The target was ATP synthase subunit delta from the Bacteroidota/Chlorobiota group, or possibly one domain of it.

Target sequence: MADGQITRRYAQALYEEARDQGHLSMVDEDVAFLRESLDQAPQLERVLKSPVVPRKKKQGVLDSLVKPRVGALTYRFVELLLSKDREEMLERMLRAYRTLRDRQEGIVEAEVRTAHPLSGEEGARLEEAVGRITGKPNVRLQTEREPDLIGGVVVRVGDTVYDGSVRHQLASLRDRLARRADVAAGAMNTDYPDNGNAGGNEAPADGAGNADTGNASDRHDEGA

Starting minibinder: SIDLDRWDVTIVEDGERMEPEELRRYDVMPLAWSADGSTLYGFLTRRDDPSLENAELAALRPRP

This is the structural model for those sequences.
């Protein structure tokens, strides 16, 4: 718990200093660069997290690999972490900073897992769908291929998971987006199936979550 | 794996060039490329003492 508070404090301080100096755009770019660098260089992060690597050698790593690539304000904060023996928190601080900035910009991050890559059109439609569900106009998709996923997509937004069956394909997103009424994009009247337009149709559901009947139609519920 | 015979290797702290026969006592743990892509930075660890405590930060540049 204390580490989470400390990382948020450092992220807040970086944001406030960047805002006050008019360097938010530069610091945002530097943070993105550092996050990507740590993600693609696991040995770099291992060295920074190591308790046996002397501070002088960690400083040399930072001077060689980070200092030439970031602005002075960003580098000063990285050095501050090192001076406080908190360099192992660097990745978490950078993530907390991005989260802080996302909240300020109204950006929603959605984690997307698919068996097959999304086309550009499919990605754009998914962004629109998530935007409608969350009420946020700015959506960033983080896609990951999961070949063992049977059908459709799984989307996670914050703590909410939308486990898509193939019936939740982008073409059928309207049913899932029943305007946050969230009476399930079900379309099922269970009253009766008469000519109230059930013919090949999806008579609108009342509030019933009709996705759990033959409407969902397959085993995606068991995959979650 | 990195074939150190094909690299010019210097120790970052003092700029000292490592001779090829010396390098045979070491393994390299690659860290990252420099911004312009010309230099690979890595930790040299002794094969008889692979602890990072005694590792040296090195700059590796490919030979022509």
């Amino acid at each position: 718990m204390a580490d989470g508070q400390i990382t948020r404090r450092y992220a807040q301080a970086l944001y406030e200093e960047a805002r006050d100096q008019g360097h938010l755009s530069m610091v945002d770019e530097d943070v993105a660069f550092l996050r990507e660098s740590l993600d693609q260089a696991p040995q770099l992060e291992r060295v920074l997290k190591s308790p046996v690597v002397p501070r002088k050698k960690k400083q040399g790593v930072l001077d060689s690999l980070v200092k030439p690539r970031v602005g002075a304000l960003t580098y000063r904060f990285v050095e501050l972490l090192l001076s406080k023996d908190r360099e192992e928190m660097l990745e978490r601080m950078l993530r907390a900073y991005r989260t802080l900035r996302d909240r300020q910009e109204g950006i929603v991050e959605a984690e997307v897992r698919t068996a097959h890559p999304l086309s550009g059109e499919e990605g754009a439609r998914l962004e629109e769908a998530v935007g409608r569900i969350t009420g946020k106009p700015n959506v960033r998709l983080q896609t990951e291929r999961e070949p063992d996923l049977i059908g459709g997509v799984v989307v996670r937004v914050g703590d909410t998971v939308y486990d898509g069956s193939v019936r939740h394909q982008l073409a059928s997103l309207r049913d899932r987006l029943a305007r946050r009424a969230d009476v399930a994009a079900g379309a099922m009247n269970t009253d009766y199936p008469d000519n109230g337009n059930a013919g090949g149709n999806e008579a609108p559901a009342d509030g019933a979550g009709n996705a759990d009947t033959g409407n969902a139609s397959d085993r995606h519920d068991e995959g979650a | 794996s990195i074939d150190l015979d094909r690299w010019d290797v210097t120790i970052v702290e003092d700029g000292e060039r490592m001779e090829p026969e010396e390098l045979r006592r070491y393994d390299v743990m690659p860290l990252a490329w420099s911004a312009d892509g010309s230099t690979l930075y890595g930790f040299l660890t002794r094969r008889d003492d692979p602890s990072l405590e005694n590792a040296e930060l090195a700059a590796l540049r490919p030979r022509p």

All structures and binding outcomes reported here were computed, and none was measured.

With W33Y+A35P+L57F, the binder was expected to bind more tightly. On its fourth strand, F57 kept the leucine's contacts with target G60 and V61 and also reached S64. Loop residue P35 added target P68 to the existing R69 contact, while Y33, like the tryptophan, only grazed the target. Binder L31 also gained a contact with target L65. Broader packing may explain the gain, although no mutation was tested alone. This mutant became the current lead.

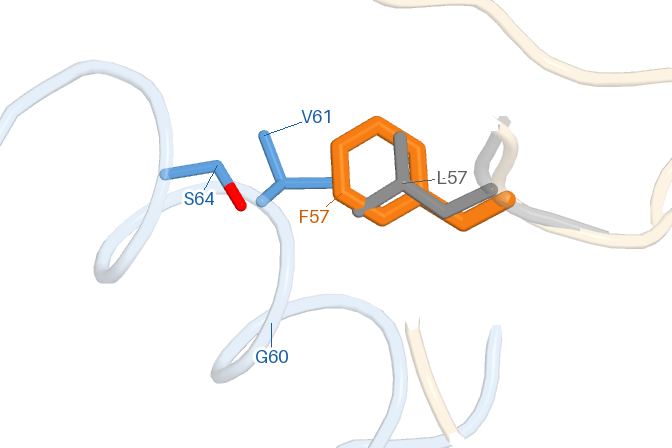
L57F is shown with target G60, V61 and S64, with the old side chain in gray, the new one in orange and target residues in blue. Dashes in these pictures mark polar contacts in a single prediction; some don't hold up in repeat predictions, and the text doesn't count them.

The next mutation was L31Q, and the predicted outcome was a steep decline in binding. On the binder's second strand, L31 had rested against target Q43, V61 and L65, whereas the mutant could not be placed reliably on the target. A polar amide probably suited this largely hydrophobic patch poorly. Leucine was retained.

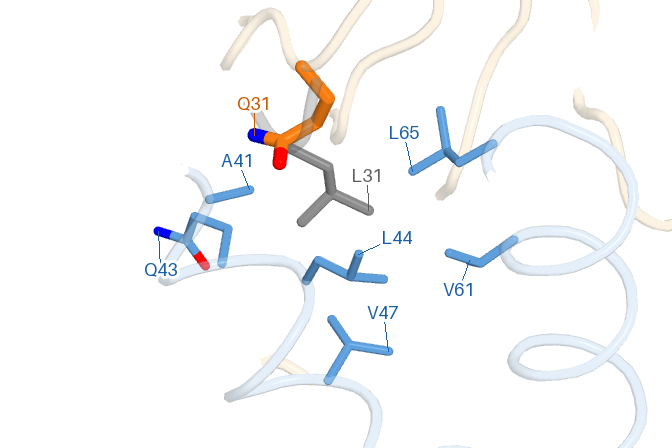
L31Q is shown near target Q43, L44, V47, V61 and L65.

With L31Y, the modelled binder held the target far less firmly. The leucine's packing against target Q43, V61 and L65 again gave way to an uncertain binding arrangement. Tyrosine offers ample nonpolar surface, so its bulk or its hydroxyl may have been the obstacle. The current lead was unchanged.

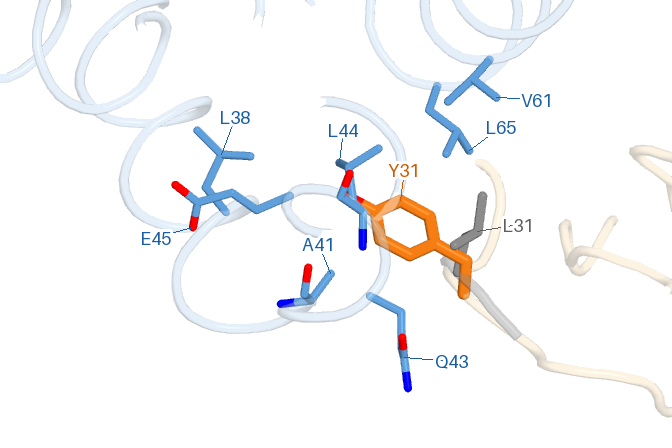
L31Y is overlaid on the earlier design's pose, near target Q43, L44, V61 and L65.

The F57Y mutant was predicted to bind more strongly than the current lead. The ring stayed against target G60 and V61, and the packing contact with S64 became a hydrogen bond. Because only a hydroxyl was added, that bond was the likely source of the gain. Y57 was carried forward.

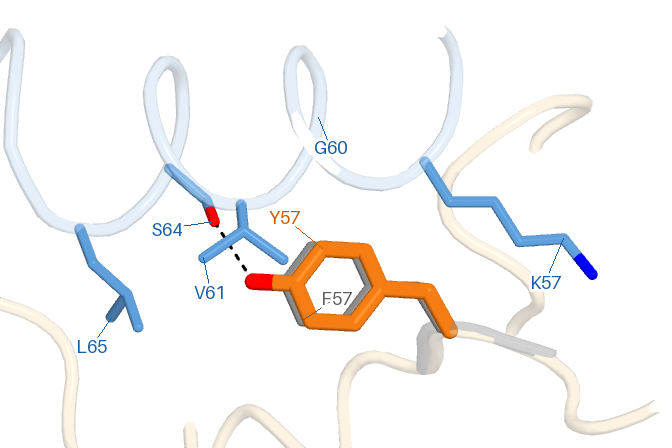
F57Y is shown with target K57, G60, V61, S64 and L65.

With L31Y+A32F+Y57A, the binder was expected to bind far less tightly, and no dependable complex emerged. L31Y had already been damaging alone. In addition, A32F put a large ring where a methyl group had met target L65, and Y57A removed both the ring over target G60 and V61 and the hydroxyl available to S64. None was kept.

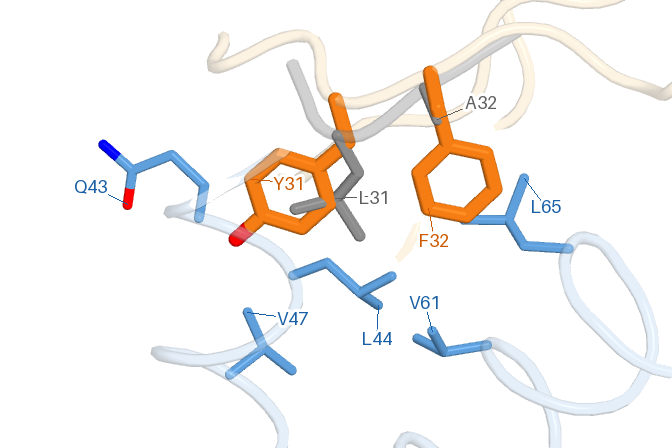
L31Y and A32F are overlaid on the earlier design's pose, near target Q43, V47, V61 and L65.

The following mutant carried Y33R+F43V+Y57F, and predicted binding fell sharply. Its position on the target was unresolved. Y33 had made only marginal contact, but F43, on the binder's third strand, had covered target V47, V53 and V61, a span that valine was probably too short to fill. Y57F also gave up the hydrogen bond to target S64. The current lead stood.

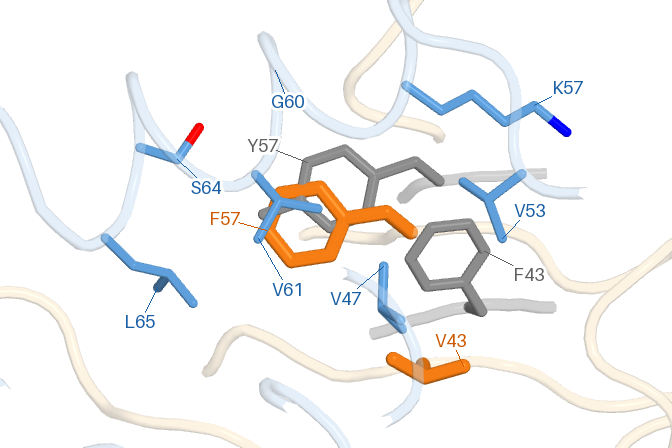
Y57F and F43V are shown with target V47, V53, G60, V61 and S64.

With W7Y+A32G+P64Q, the modelled binder held the target more firmly. Binder positions 7 and 64 made no persistent contact before or after. G32 only brushed target L65, where alanine had packed, but neighbouring Y33 gained a backbone hydrogen bond to target R69. Glycine may have let the strand settle closer, though its effect was not isolated. All three mutations entered the current lead.

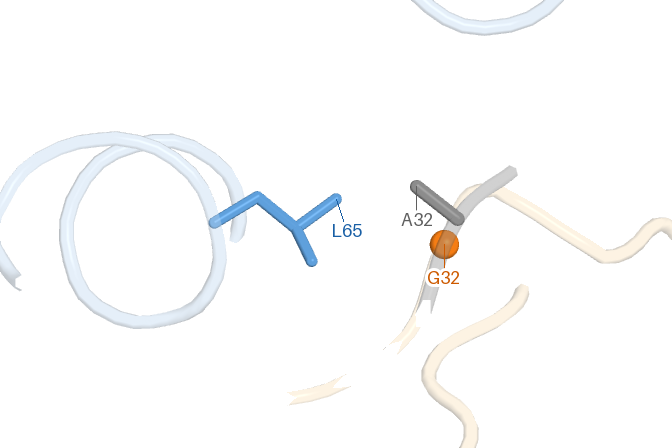
A32G is shown beside target L65.

The E13R+P35A+E56N mutant was predicted to bind much less strongly than the current lead. Binder E13 had formed a salt bridge with target K56, which the like-charged arginine no longer contacted. A35 only skimmed target P68 and R69, where proline had packed, and N56 lost a faint contact with target K57. Binder L31 also parted from target L65. Lost charge pairing and looser packing may both have contributed, and the mutant was dropped.

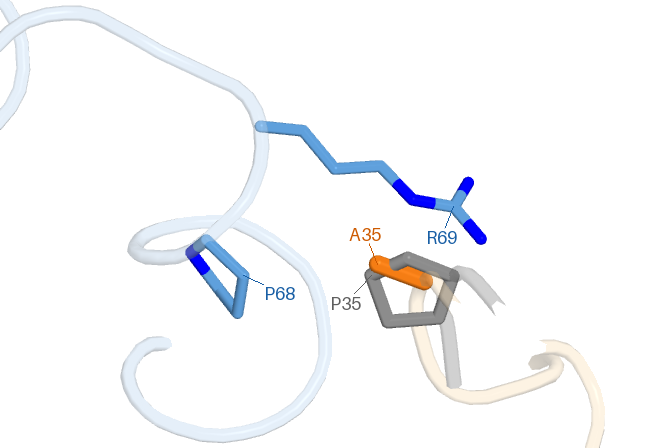
P35A is shown with target P68 and R69.

With L31K+Y33R+E53K, the binder was expected to bind far less tightly. Previously, L31 had met target Q43, V47, V61 and L65, the Y33 backbone had bonded to target R69, and loop residue E53 had lain against target V52. The mutant had no credible docked position. Placing lysine in the hydrophobic patch was plausibly costly, as was adding positive charge near a site bearing several basic residues. The mutations were discarded.

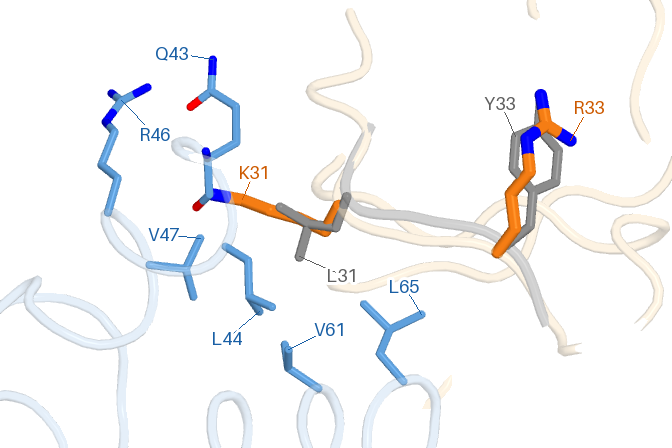
L31K and Y33R are overlaid on the earlier design's pose, near target Q43, R46, V47, V61 and L65.

The binder next received L31F+Y41R+E53Q, and the computed outcome was a large decline in binding. The complex could not be modelled with confidence. Phenylalanine kept position 31 nonpolar but may have been too bulky. Y41R replaced a third-strand ring lying on target S64 and L65 with a charged chain, and E53Q neutralized the residue beside target V52. Their effects could not be separated, and none was adopted.

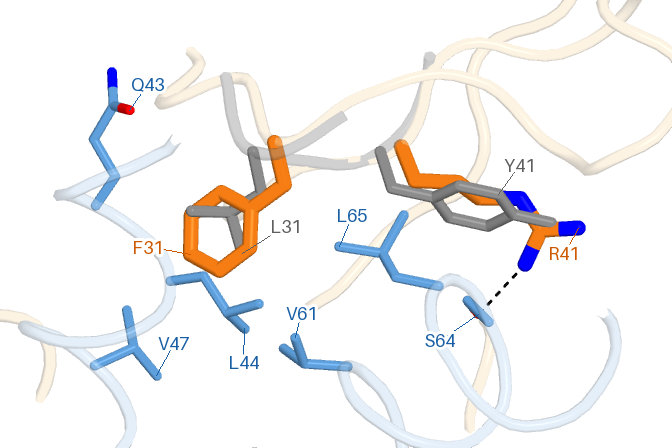
L31F and Y41R are shown with target Q43, V47, V61, S64 and L65.

With G32F+F43Y+Y57L, the binder's predicted hold on the target was far weaker, and its placement was uncertain. G32F may have crowded target L65, which glycine had scarcely touched. F43Y added a hydroxyl to a ring that had lain against target V47, V53, K57 and V61, a mostly nonpolar setting. Y57L removed the hydrogen-bonding partner of target S64. The current lead was retained.

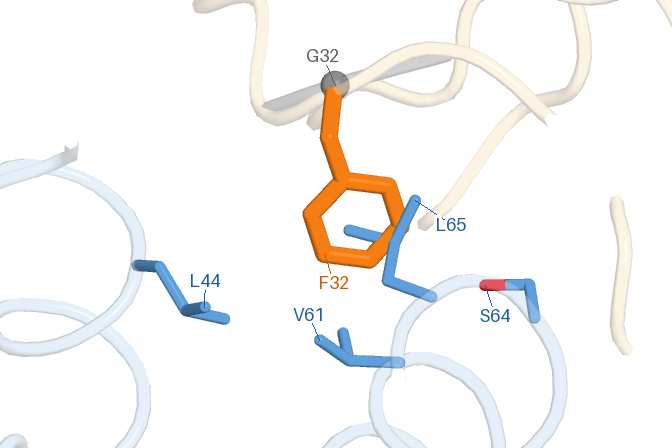
G32F is overlaid on the earlier design's pose, near target L44, V61, S64 and L65.

The Y33K+Y41K+F43Y mutant was predicted to bind much less strongly than the current lead and yielded no reliable complex. Y33 had bonded to target R69 through its backbone, which lysine could in principle also do. Losing the Y41 ring from target S64 and L65, or bringing a hydroxyl to the valines under binder F43, seemed likelier causes, although neither was tested alone. The mutant was set aside.

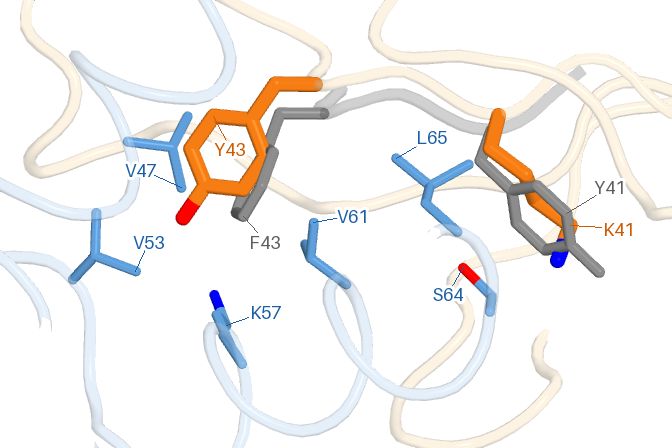
F43Y and Y41K are shown with target V47, V53, V61, S64 and L65.

With E19R+G32A+E56V, the binder was expected to bind far less tightly. Position 19 had no lasting target contact in either form, and V56 lost the glutamate's slight contact with target K57. A32 restored packing on target L65, but the Y33 backbone bond to target R69 disappeared. This mirrored the earlier A32G mutant and suggested that glycine favored that bond. These modest contact changes did not fully explain so large a drop, and the current lead was kept.

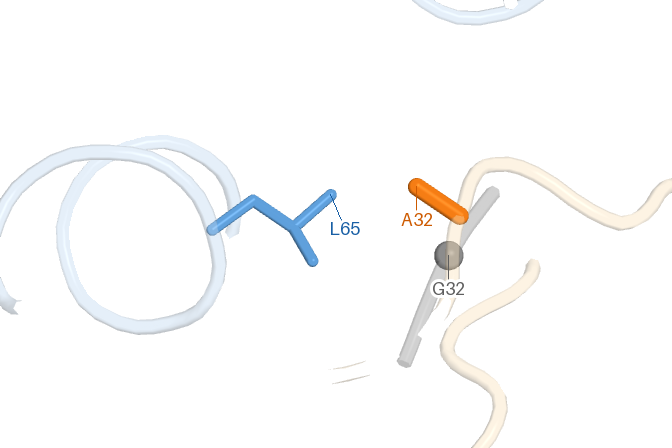
G32A is shown beside target L65.

Another mutant combined M29D+S34K+E53Q, and the predicted outcome was a severe loss of binding. In the current lead, M29 had rested on target Q43, the S34 backbone had bonded to target R69, and E53 had met target V52. No trustworthy arrangement was found for the mutant. Aspartate probably could not reproduce methionine's packing, and K34 may have been repelled by target R69. None was carried forward.

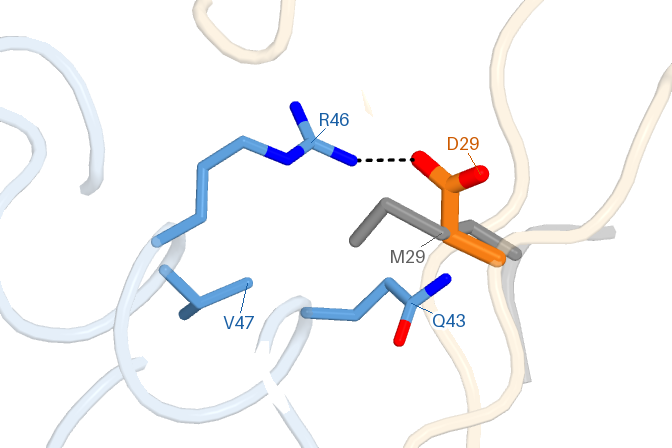
M29D is shown with target Q43, R46 and V47.

With I2L+G32A+Y57L, the modelled binder held the target much less firmly and had no well-defined position on it. I2 had made no stable contact, G32A restored the methyl beside target L65, and Y57L removed the ring and hydroxyl that had engaged target G60, V61 and S64. The latter two reversions undid changes from improved mutants, but both residues had been tolerated in the starting design, so the contacts only partly explained the size of the loss. The mutant was not kept.

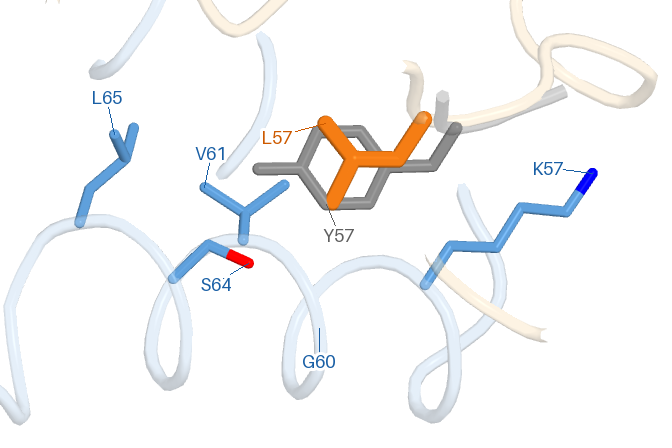
Y57L is shown with target K57, G60, V61, S64 and L65.

The best design overall carried W7Y+A32G+W33Y+A35P+L57Y+P64Q. It was predicted to bind far more strongly than the starting binder, through a confidently modelled interface.

Final sequence: SIDLDRYDVTIVEDGERMEPEELRRYDVMPLGYSPDGSTLYGFLTRRDDPSLENAEYAALRPRQ

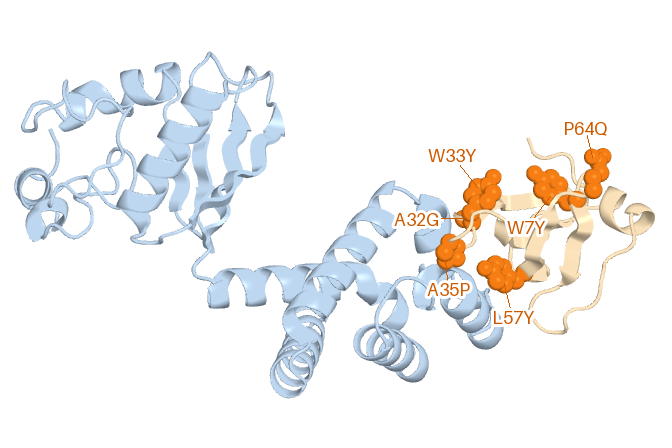
The final complex is shown with the target in pale blue, the binder in pale orange and side chains that differ from the start as orange spheres.

The predictions favored a binder whose strands covered the target's hydrophobic surface at V47, V53, V61 and L65 with closely fitting side chains. The clearest preferences, supported by single mutations, were leucine at binder position 31, over glutamine or tyrosine, and tyrosine at 57, where it lay on target G60 and V61 and hydrogen-bonded to S64.

Evidence elsewhere came from combined mutations and was less certain. It favored binder F43 over the target's valines, Y41 against target S64 and L65, and M29 against target Q43. Glycine at binder position 32 accompanied backbone bonding from Y33 to target R69, which binder S34 also engaged, while P35 packed against target P68 and R69. An acidic side chain at binder position 13 paired with target K56. The predictions argued against polar or bulky replacements at 31, a large ring at 32, loss of the aromatic rings at 41, 43 and 57, and added positive charge near this basic site.